Designing a helical minibinder against a TusA family sulfurtransferase

The site chosen on this TusA family sulfurtransferase from Bacillota poses a problem of mixed chemistry. Its two helices and adjoining loop set hydrophobic side chains beside amides and charges of both signs, so a binder must cover nonpolar surface without stranding polar groups. All structures and changes in binding described here are predicted, not measured.

The target sequence: MREIDARGLSCPEPVMQVNMALKAFPGEELKILVSEAHSYHNVEDLLKDKKIAYEGKELEEHYEIIARP

The starting binder, of 93 residues: SLEELAKEIFEEIVEEFGDFRDLVEPDFYDNFIDIFKFELRQMVRRGMSREKLLELRRKIRRIVEERYGDGDLSEEEVRELKREVLREAFRMQ

This is the structural model for those sequences.
């Protein structure tokens, strides 16, 4: 599992980093961390657009998404 | 159609940044293109108005013209220009 820590980054960096990771590590599970709700939703939309299964959850200080390509 | 307008905007971006004065890393350029295409697809899927897409096109042209008019851009400045274009597209959501 690859960890993509995009906490503290503003749009468009979280989505750019996730897409880069999907290309660099095809088929590997990704653990994605973002600070803001809009980043979380944008990453969800990217994964949905690519037909990638994922589970997301809101934690106390950030959001986590586990993507399973 | 809205899809046709989105395709025109995408093609304009490819031409502007494919022929832009600098070559950034191929991976960064490909990533920029992928994400911009993704966002346009989302706008079409959501039924965003034709007027909003035309507004996006106008804003992108302004961003490019303002940065291009400053003379030669460094590689980092071109990366930031591409980030600014993406930021504007996401702001239209």
């Amino acid at each position: 599992m690859r960890e993509i820590d995009a906490r503290g980054l503003s749009c468009p960096e979280p989505v750019m980093q996730v897409n880069m990771a999907l290309k660099a590590f095809p088929g590997e599970e990704l653990k994605i961390l973002v600070s803001e709700a809009h980043s979380y939703h944008n990453v969800e939309d990217l994964l949905k657009d690519k037909k990638i299964a994922y589970e997301g959850k809101e934690l106390e200080e950030h959001y986590e998404i586990i993507a399973r390509p | 159609s809205l899809e046709e307008l989105a395709k025109e905007i995408f093609e304009e971006i490819v031409e502007e940044f494919g022929d832009f004065r600098d070559l950034v890393e191929p991976d960064f350029y490909d990533n920029f293109i992928d994400i911009f295409k993704f966002e346009l697809r989302q706008m079409v899927r959501r039924g965003m108005s034709r007027e909003k897409l035309l507004e996006l096109r106008r804003k992108i042209r302004r961003i490019v013209e303002e940065r291009y008019g400053d003379g030669d851009l460094s590689e980092e400045e071109v990366r930031e220009l591409k980030r600014e274009v993406l930021r504007e597209a996401f702001r239209m959501q």

In this first lead, binder helix 2 crosses the target helices, with N31 hydrogen-bonding to target N19, I35 and F38 making nonpolar contacts, and D34 and R41 pairing with target K23 and D49. Binder helix 4 covers the target loop at C11 and P12. Substitutions are always in the binder, and each variant is built from and compared with the current lead.

1. F38Y with R41H is predicted to diminish binding greatly. Y38 still lies against target D45, L46 and D49 and adds hydrogen bonds to the target backbone, but the shorter, mostly neutral H41 gives up the salt bridge to D49. Binder I35 also loses target L46. The new hydrogen bonds appear not to repay these losses.

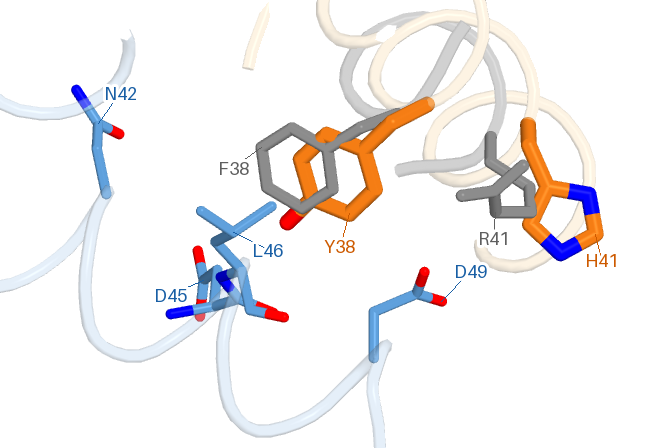
F38Y and R41H near target N42, D45, L46 and D49, with old side chains gray, new ones orange and target residues blue. Here and below, any dashes link polar atoms that lie close in one sampled model; the text follows the consensus of the predictions, so the two can differ.

2. D30E, I35V and F90Q together leave predicted binding about level. Position 30 only grazes target K23 with either acid. V35 retains target V15 and N19 but not L46, and Q90 retains the loop but not target V15 or N42. Small gains by binder N31 and R87 may compensate. The lead is unchanged.

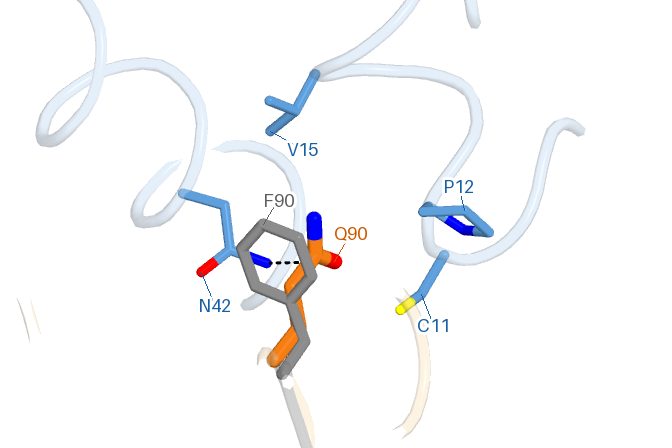
F90Q with target C11, P12, V15 and N42.

3. With I35V and R83V, the binder is more likely to bind, by the model. V35 trades target L46 for M16. On helix 4, V83 surrenders the salt bridge to target E13 but keeps P12 and also reaches M16, while binder N31 gains a hydrogen bond to the backbone of target M20. Small nonpolar groups may fit more closely around the flexible methionine at target position 16. Both substitutions enter the lead.

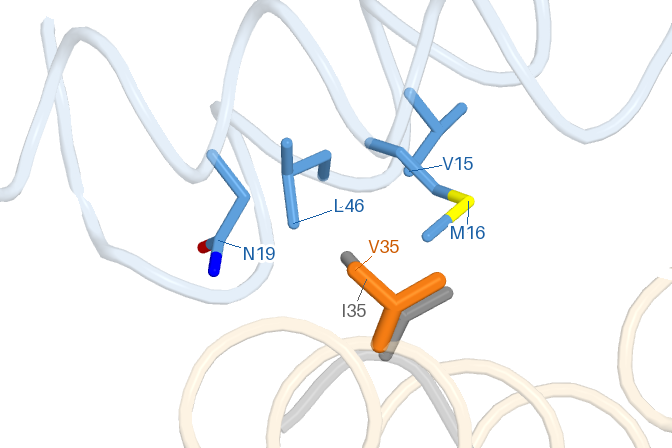
I35V with target V15, M16, N19 and L46.

4. R41H, V83L and F90L are predicted to diminish binding sharply. H41 has no lasting partner, L83 loses target M16, and L90 loses target V15. As in variant 1, the salt bridge to target D49 disappears, which suggests a shared cause.

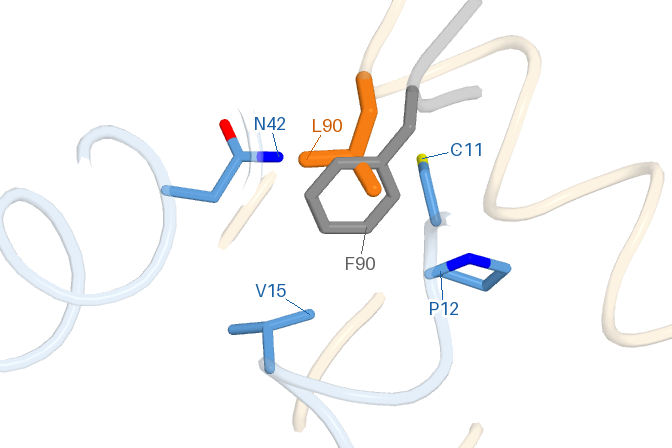
F90L with target C11, P12, V15 and N42.

5. A variant carrying D27L, V35A and L86Y is far less likely to bind, by the model, and cannot be placed reliably on the target. In the lead, these positions meet target M20, the V15/M16/N19 patch, and P12/M16, respectively. Alanine may underfill its site and tyrosine overfill its own.

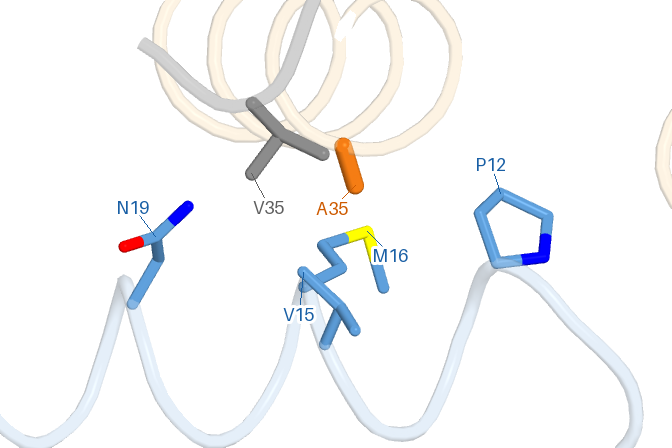
V35A with target P12, V15, M16 and N19.

6. The combination of F28K, F38L and Q42M is predicted to diminish binding. K28 shifts from target M16 to M20, and L38 keeps target L46 and D49 but not V15 or D45. Binder M42 now rests against target D45 and D49, yet helix 4 loses contacts with target M16 and P12. Leucine probably covers this surface less well than a broad ring.

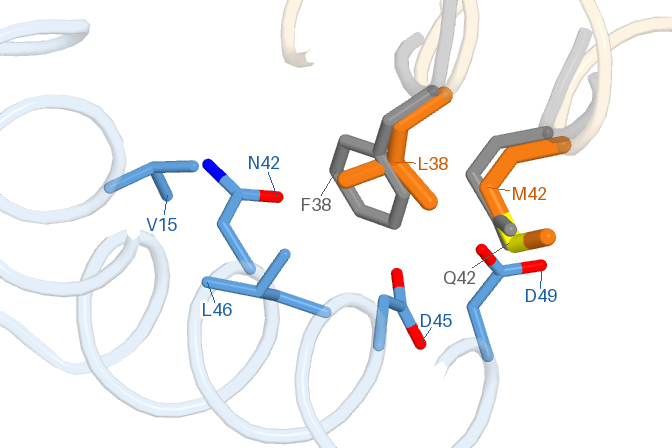
F38L and Q42M with target V15, N42, D45, L46 and D49.

7. V35Q with F38V makes binding much less likely, by the model, and leaves the binder's position uncertain. Both original residues touch target V15, one helical turn apart. Adding an amide and removing a ring plausibly breaks up this continuous nonpolar face.

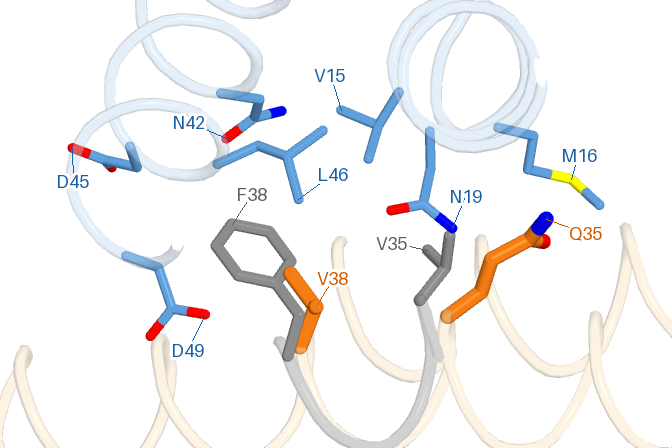
F38V and V35Q, overlaid on the lead's pose, with target V15, M16, N19, N42, D45, L46 and D49.

8. N31A, R41Y and L86I are predicted to diminish binding severely, and no dependable complex emerges. Alanine lacks the amide with which binder N31 engages target N19 and the nearby backbone, while tyrosine offers no charge to target D49. Polar anchors at both ends of the helix 2 contact are thus removed together.

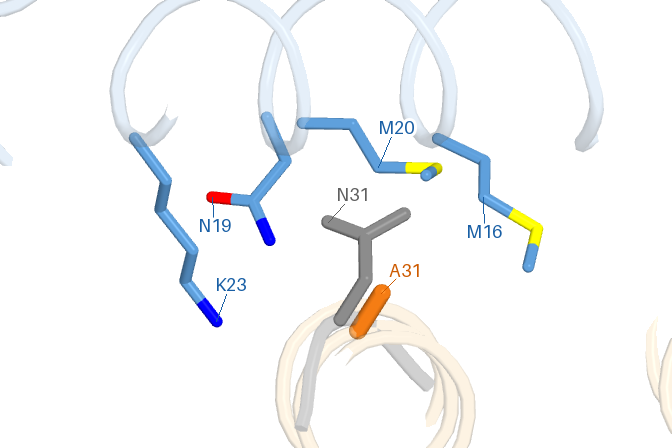
N31A with target M16, N19, M20 and K23.

9. Given V35Q, Q42E and V83M, the binder is far less likely to bind, by the model. Its placement is unresolved, so explanations are tentative: Q35 brings a polar group toward target V15 and M16, E42 puts an acid near target D45 and D49, and M83 adds bulk by target P12.

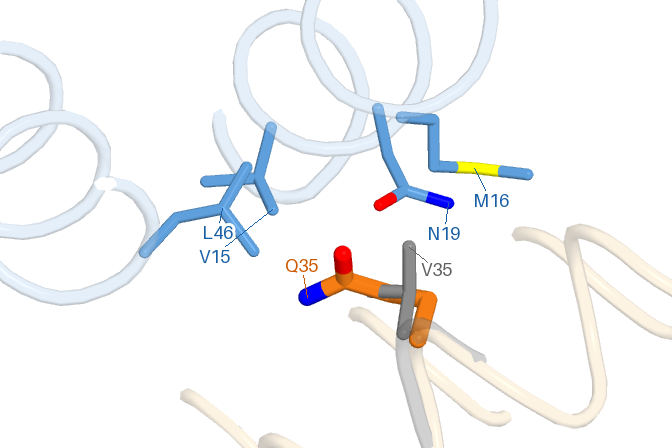
V35Q, overlaid on the lead's pose, with target V15, M16, N19 and L46.

10. F28V, F38D and Q42P are predicted to diminish binding greatly, with no trustworthy docking. D38 would face the like charges of target D45 and D49 where a ring had been. Proline, having no backbone NH, may also distort binder helix 2.

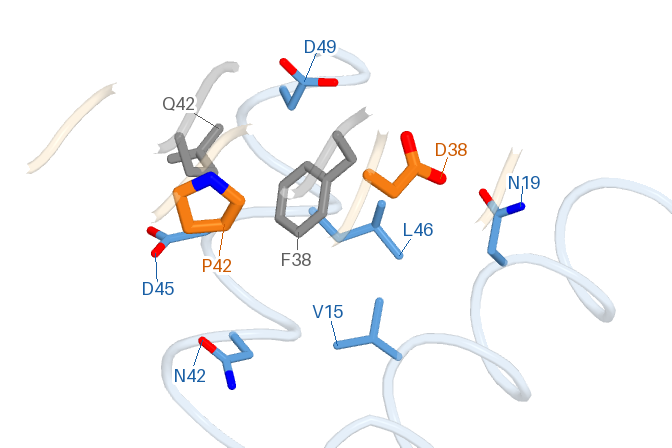
F38D and Q42P, overlaid on the lead's pose, with target V15, N19, N42, D45, L46 and D49.

11. Combining F38L, L86I and R87E leaves the binder much less likely to bind, by the model, and without a settled orientation. In the lead, R87 hydrogen-bonds to the backbone of target C11, a role that glutamate, which is no donor, probably cannot take over. Isoleucine's branching may also alter the fit against target P12 and M16.

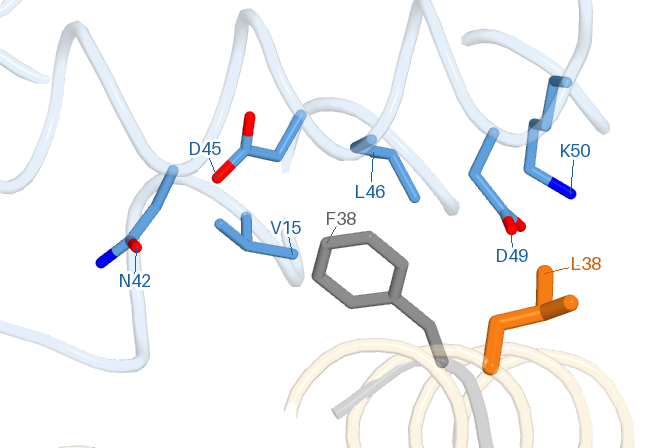
F38L, overlaid on the lead's pose, with target V15, N42, D45, L46, D49 and K50.

12. V35D with F38I is predicted to diminish binding steeply. The complex is too uncertain to show new contacts, but burying a carboxylate against target V15 and M16 should cost much in lost hydration, and isoleucine offers target L46 less surface than phenylalanine.

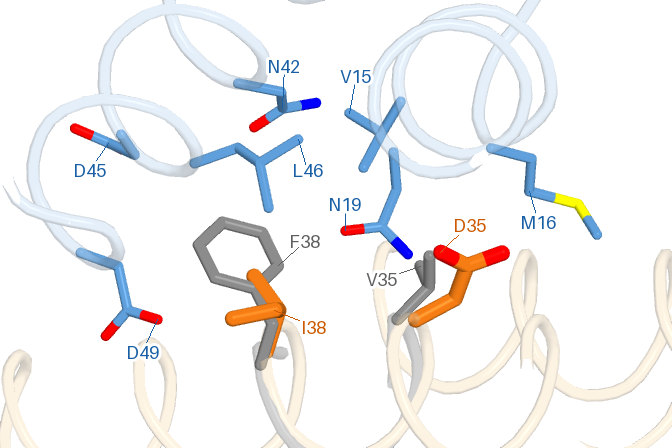
F38I and V35D, overlaid on the lead's pose, with target V15, M16, N19, N42, D45, L46 and D49.

13. The pair L86M and F90Y is far less likely to bind, by the model. M86 preserves contact with target P12 and M16, but Y90 loses target V15 and N42, and binder V83 loses target M16. Binder D34 gains a salt bridge to target K50. Q90 gave up the same contacts as Y90 in the neutral variant 2, so the size of this drop is unexplained.

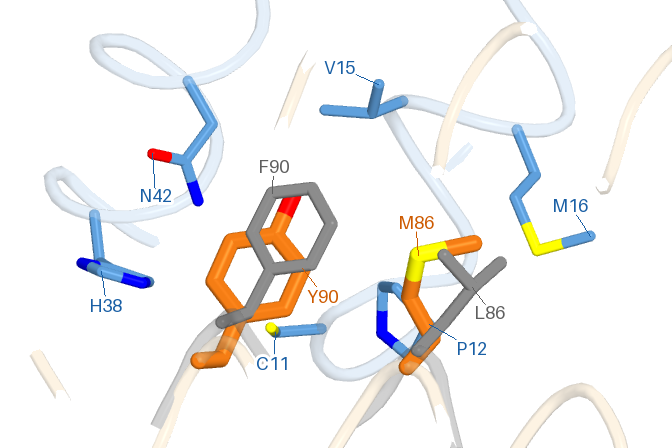
F90Y and L86M with target C11, P12, V15, M16, H38 and N42.

14. N31Q, F38W and R41D are predicted to diminish binding heavily. The longer Q31 still touches target M20 but forms none of asparagine's hydrogen bonds. W38 hydrogen-bonds to target D49 while losing V15, and D41 has no stable partner. The indole's new bond seems a poor exchange for the lost polar network.

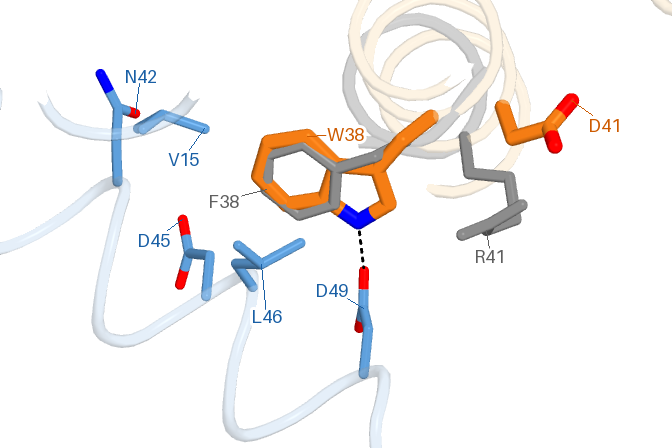
F38W and R41D with target V15, N42, D45, L46 and D49.

15. With F38K and R41Y, binding is much less likely, by the model, and no credible arrangement is found. The positive charge moves from position 41 to a site beside the hydrophobic target V15 and L46. Charge apparently has to be well placed, even near target D45 and D49.

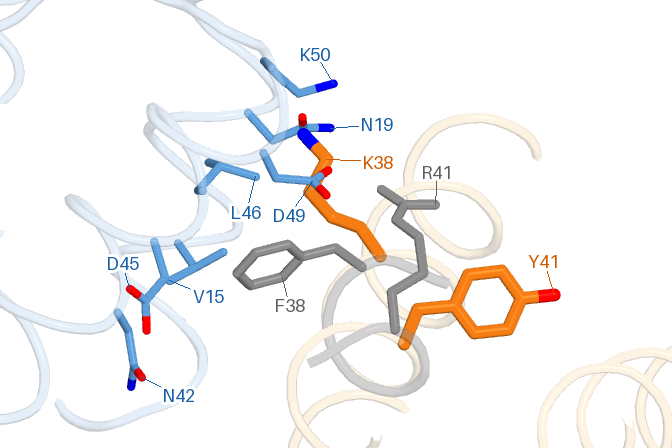
F38K and R41Y, overlaid on the lead's pose, with target V15, N19, N42, D45, L46, D49 and K50.

16. D27E, N31K and R87K are predicted to diminish binding drastically, leaving the geometry in doubt. Two of these preserve charge, but K31 replaces a compact donor and acceptor with a long cation close to target K23. It is unlikely to reproduce the hydrogen bonds around target N19.

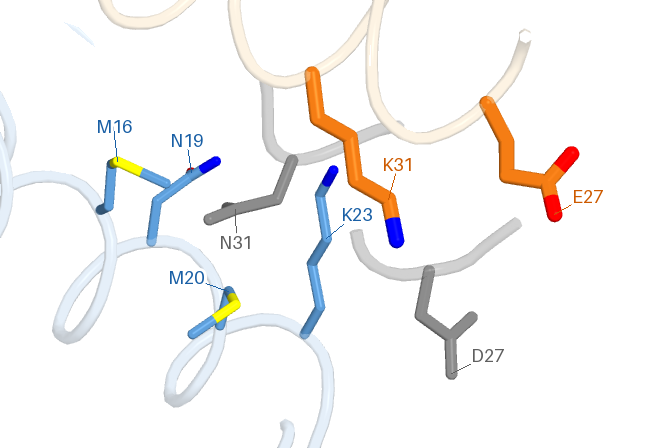
N31K and D27E with target M16, N19, M20 and K23.

17. D34E, Q42R and L54E are predicted to boost binding. One methylene longer than aspartate, E34 keeps the salt bridge to target K23, lies along that side chain and hydrogen-bonds to target N19. Where glutamine only brushed the target, binder R42 forms a salt bridge to target D45 and a hydrogen bond to target N42. Position 54, on helix 3, stays off the interface. Reach and complementary charge probably explain the gain, and all three substitutions enter the lead.

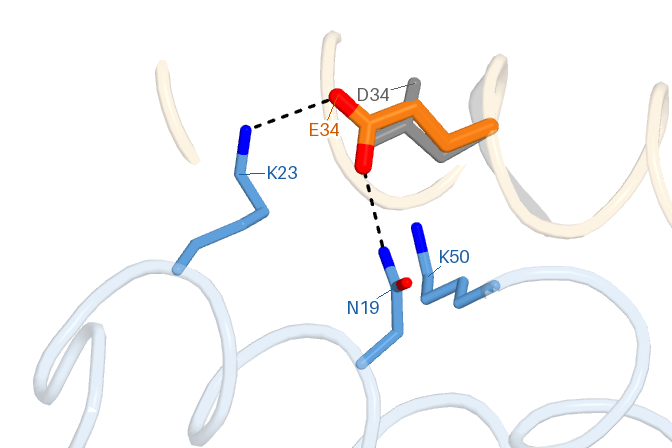
D34E with target N19, K23 and K50.

18. E34D with F90M is less likely to bind, by the model. D34 retains only the salt bridge to target K23, losing the bond to N19. M90 holds target C11, P12 and V15 but not N42, and binder V83 slips off target M16. Either substitution could be responsible on this evidence.

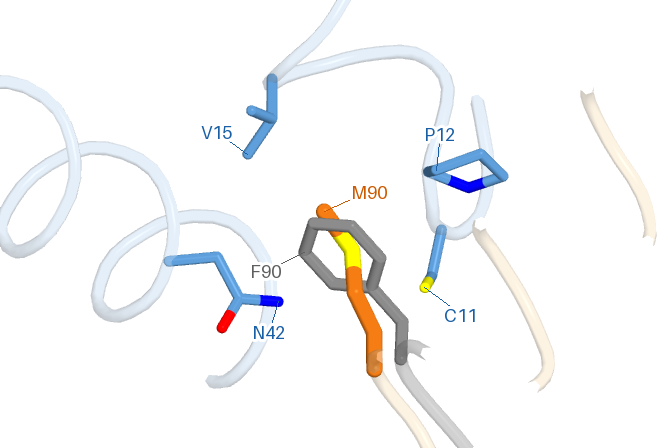
F90M with target C11, P12, V15 and N42.

19. F28A, K82F and F90M are predicted to boost binding. A28 leaves target M16 and only skims M20, position 82 has no persistent target contact before or after, and M90 meets target C11, P12 and N42 but not V15. These contacts do not explain the gain. Methionine is evidently tolerated at 90, which points to E34D as the likelier liability in variant 18. All three substitutions are kept.

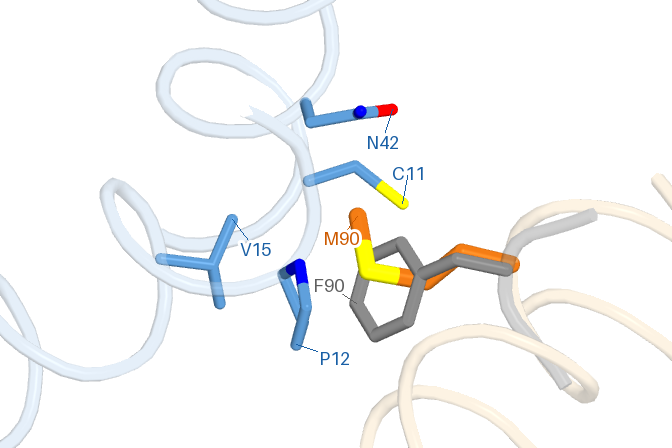
F90M beside target C11, P12, V15 and N42.

Variant 19 is the best design overall. It carries F28A, D34E, I35V, Q42R, L54E, K82F, R83V and F90M, has a confidently modelled interface, and is far more likely to bind than the starting design, by the model.

Its sequence: SLEELAKEIFEEIVEEFGDFRDLVEPDAYDNFIEVFKFELRRMVRRGMSREKLEELRRKIRRIVEERYGDGDLSEEEVRELFVEVLREAMRMQ

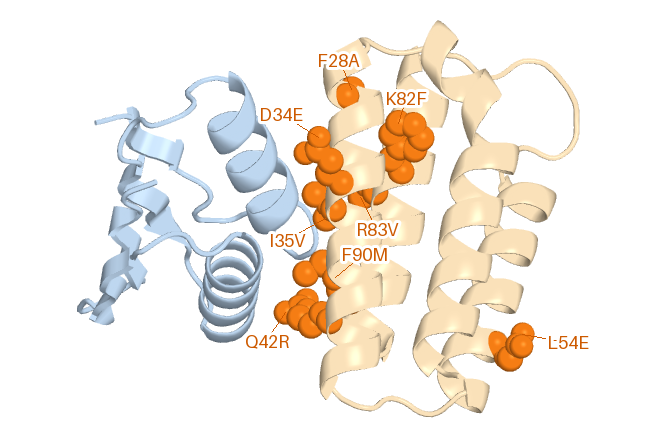
The final complex, with the target pale blue, the binder pale orange and side chains that differ from the start as orange spheres.

Because substitutions always came in groups, advice on single positions is inference. The predictions favor a nonpolar center on binder helix 2, with a compact valine at 35 against target V15 and phenylalanine at 38 across target L46. Around it they favor polar groups of the proper length: asparagine at 31 for target N19 and the neighboring backbone, glutamate at 34 for target N19 and K23, and arginines at 41 and 42 for target D49 and D45. Binder R45 and R46, present from the start, also pair with these acids in the final model.

On helix 4, the predictions favor valine at 83 and leucine at 86 over target P12 and M16, and arginine at 87 for the backbone of target C11. Position 90 accepts phenylalanine or methionine, and position 28 needs no ring. They disfavor polar or very small residues at 35, acids facing target D45 and D49, and replacement of binder N31, F38, R41 or L86, since every variant that altered one of these four is predicted to bind less well.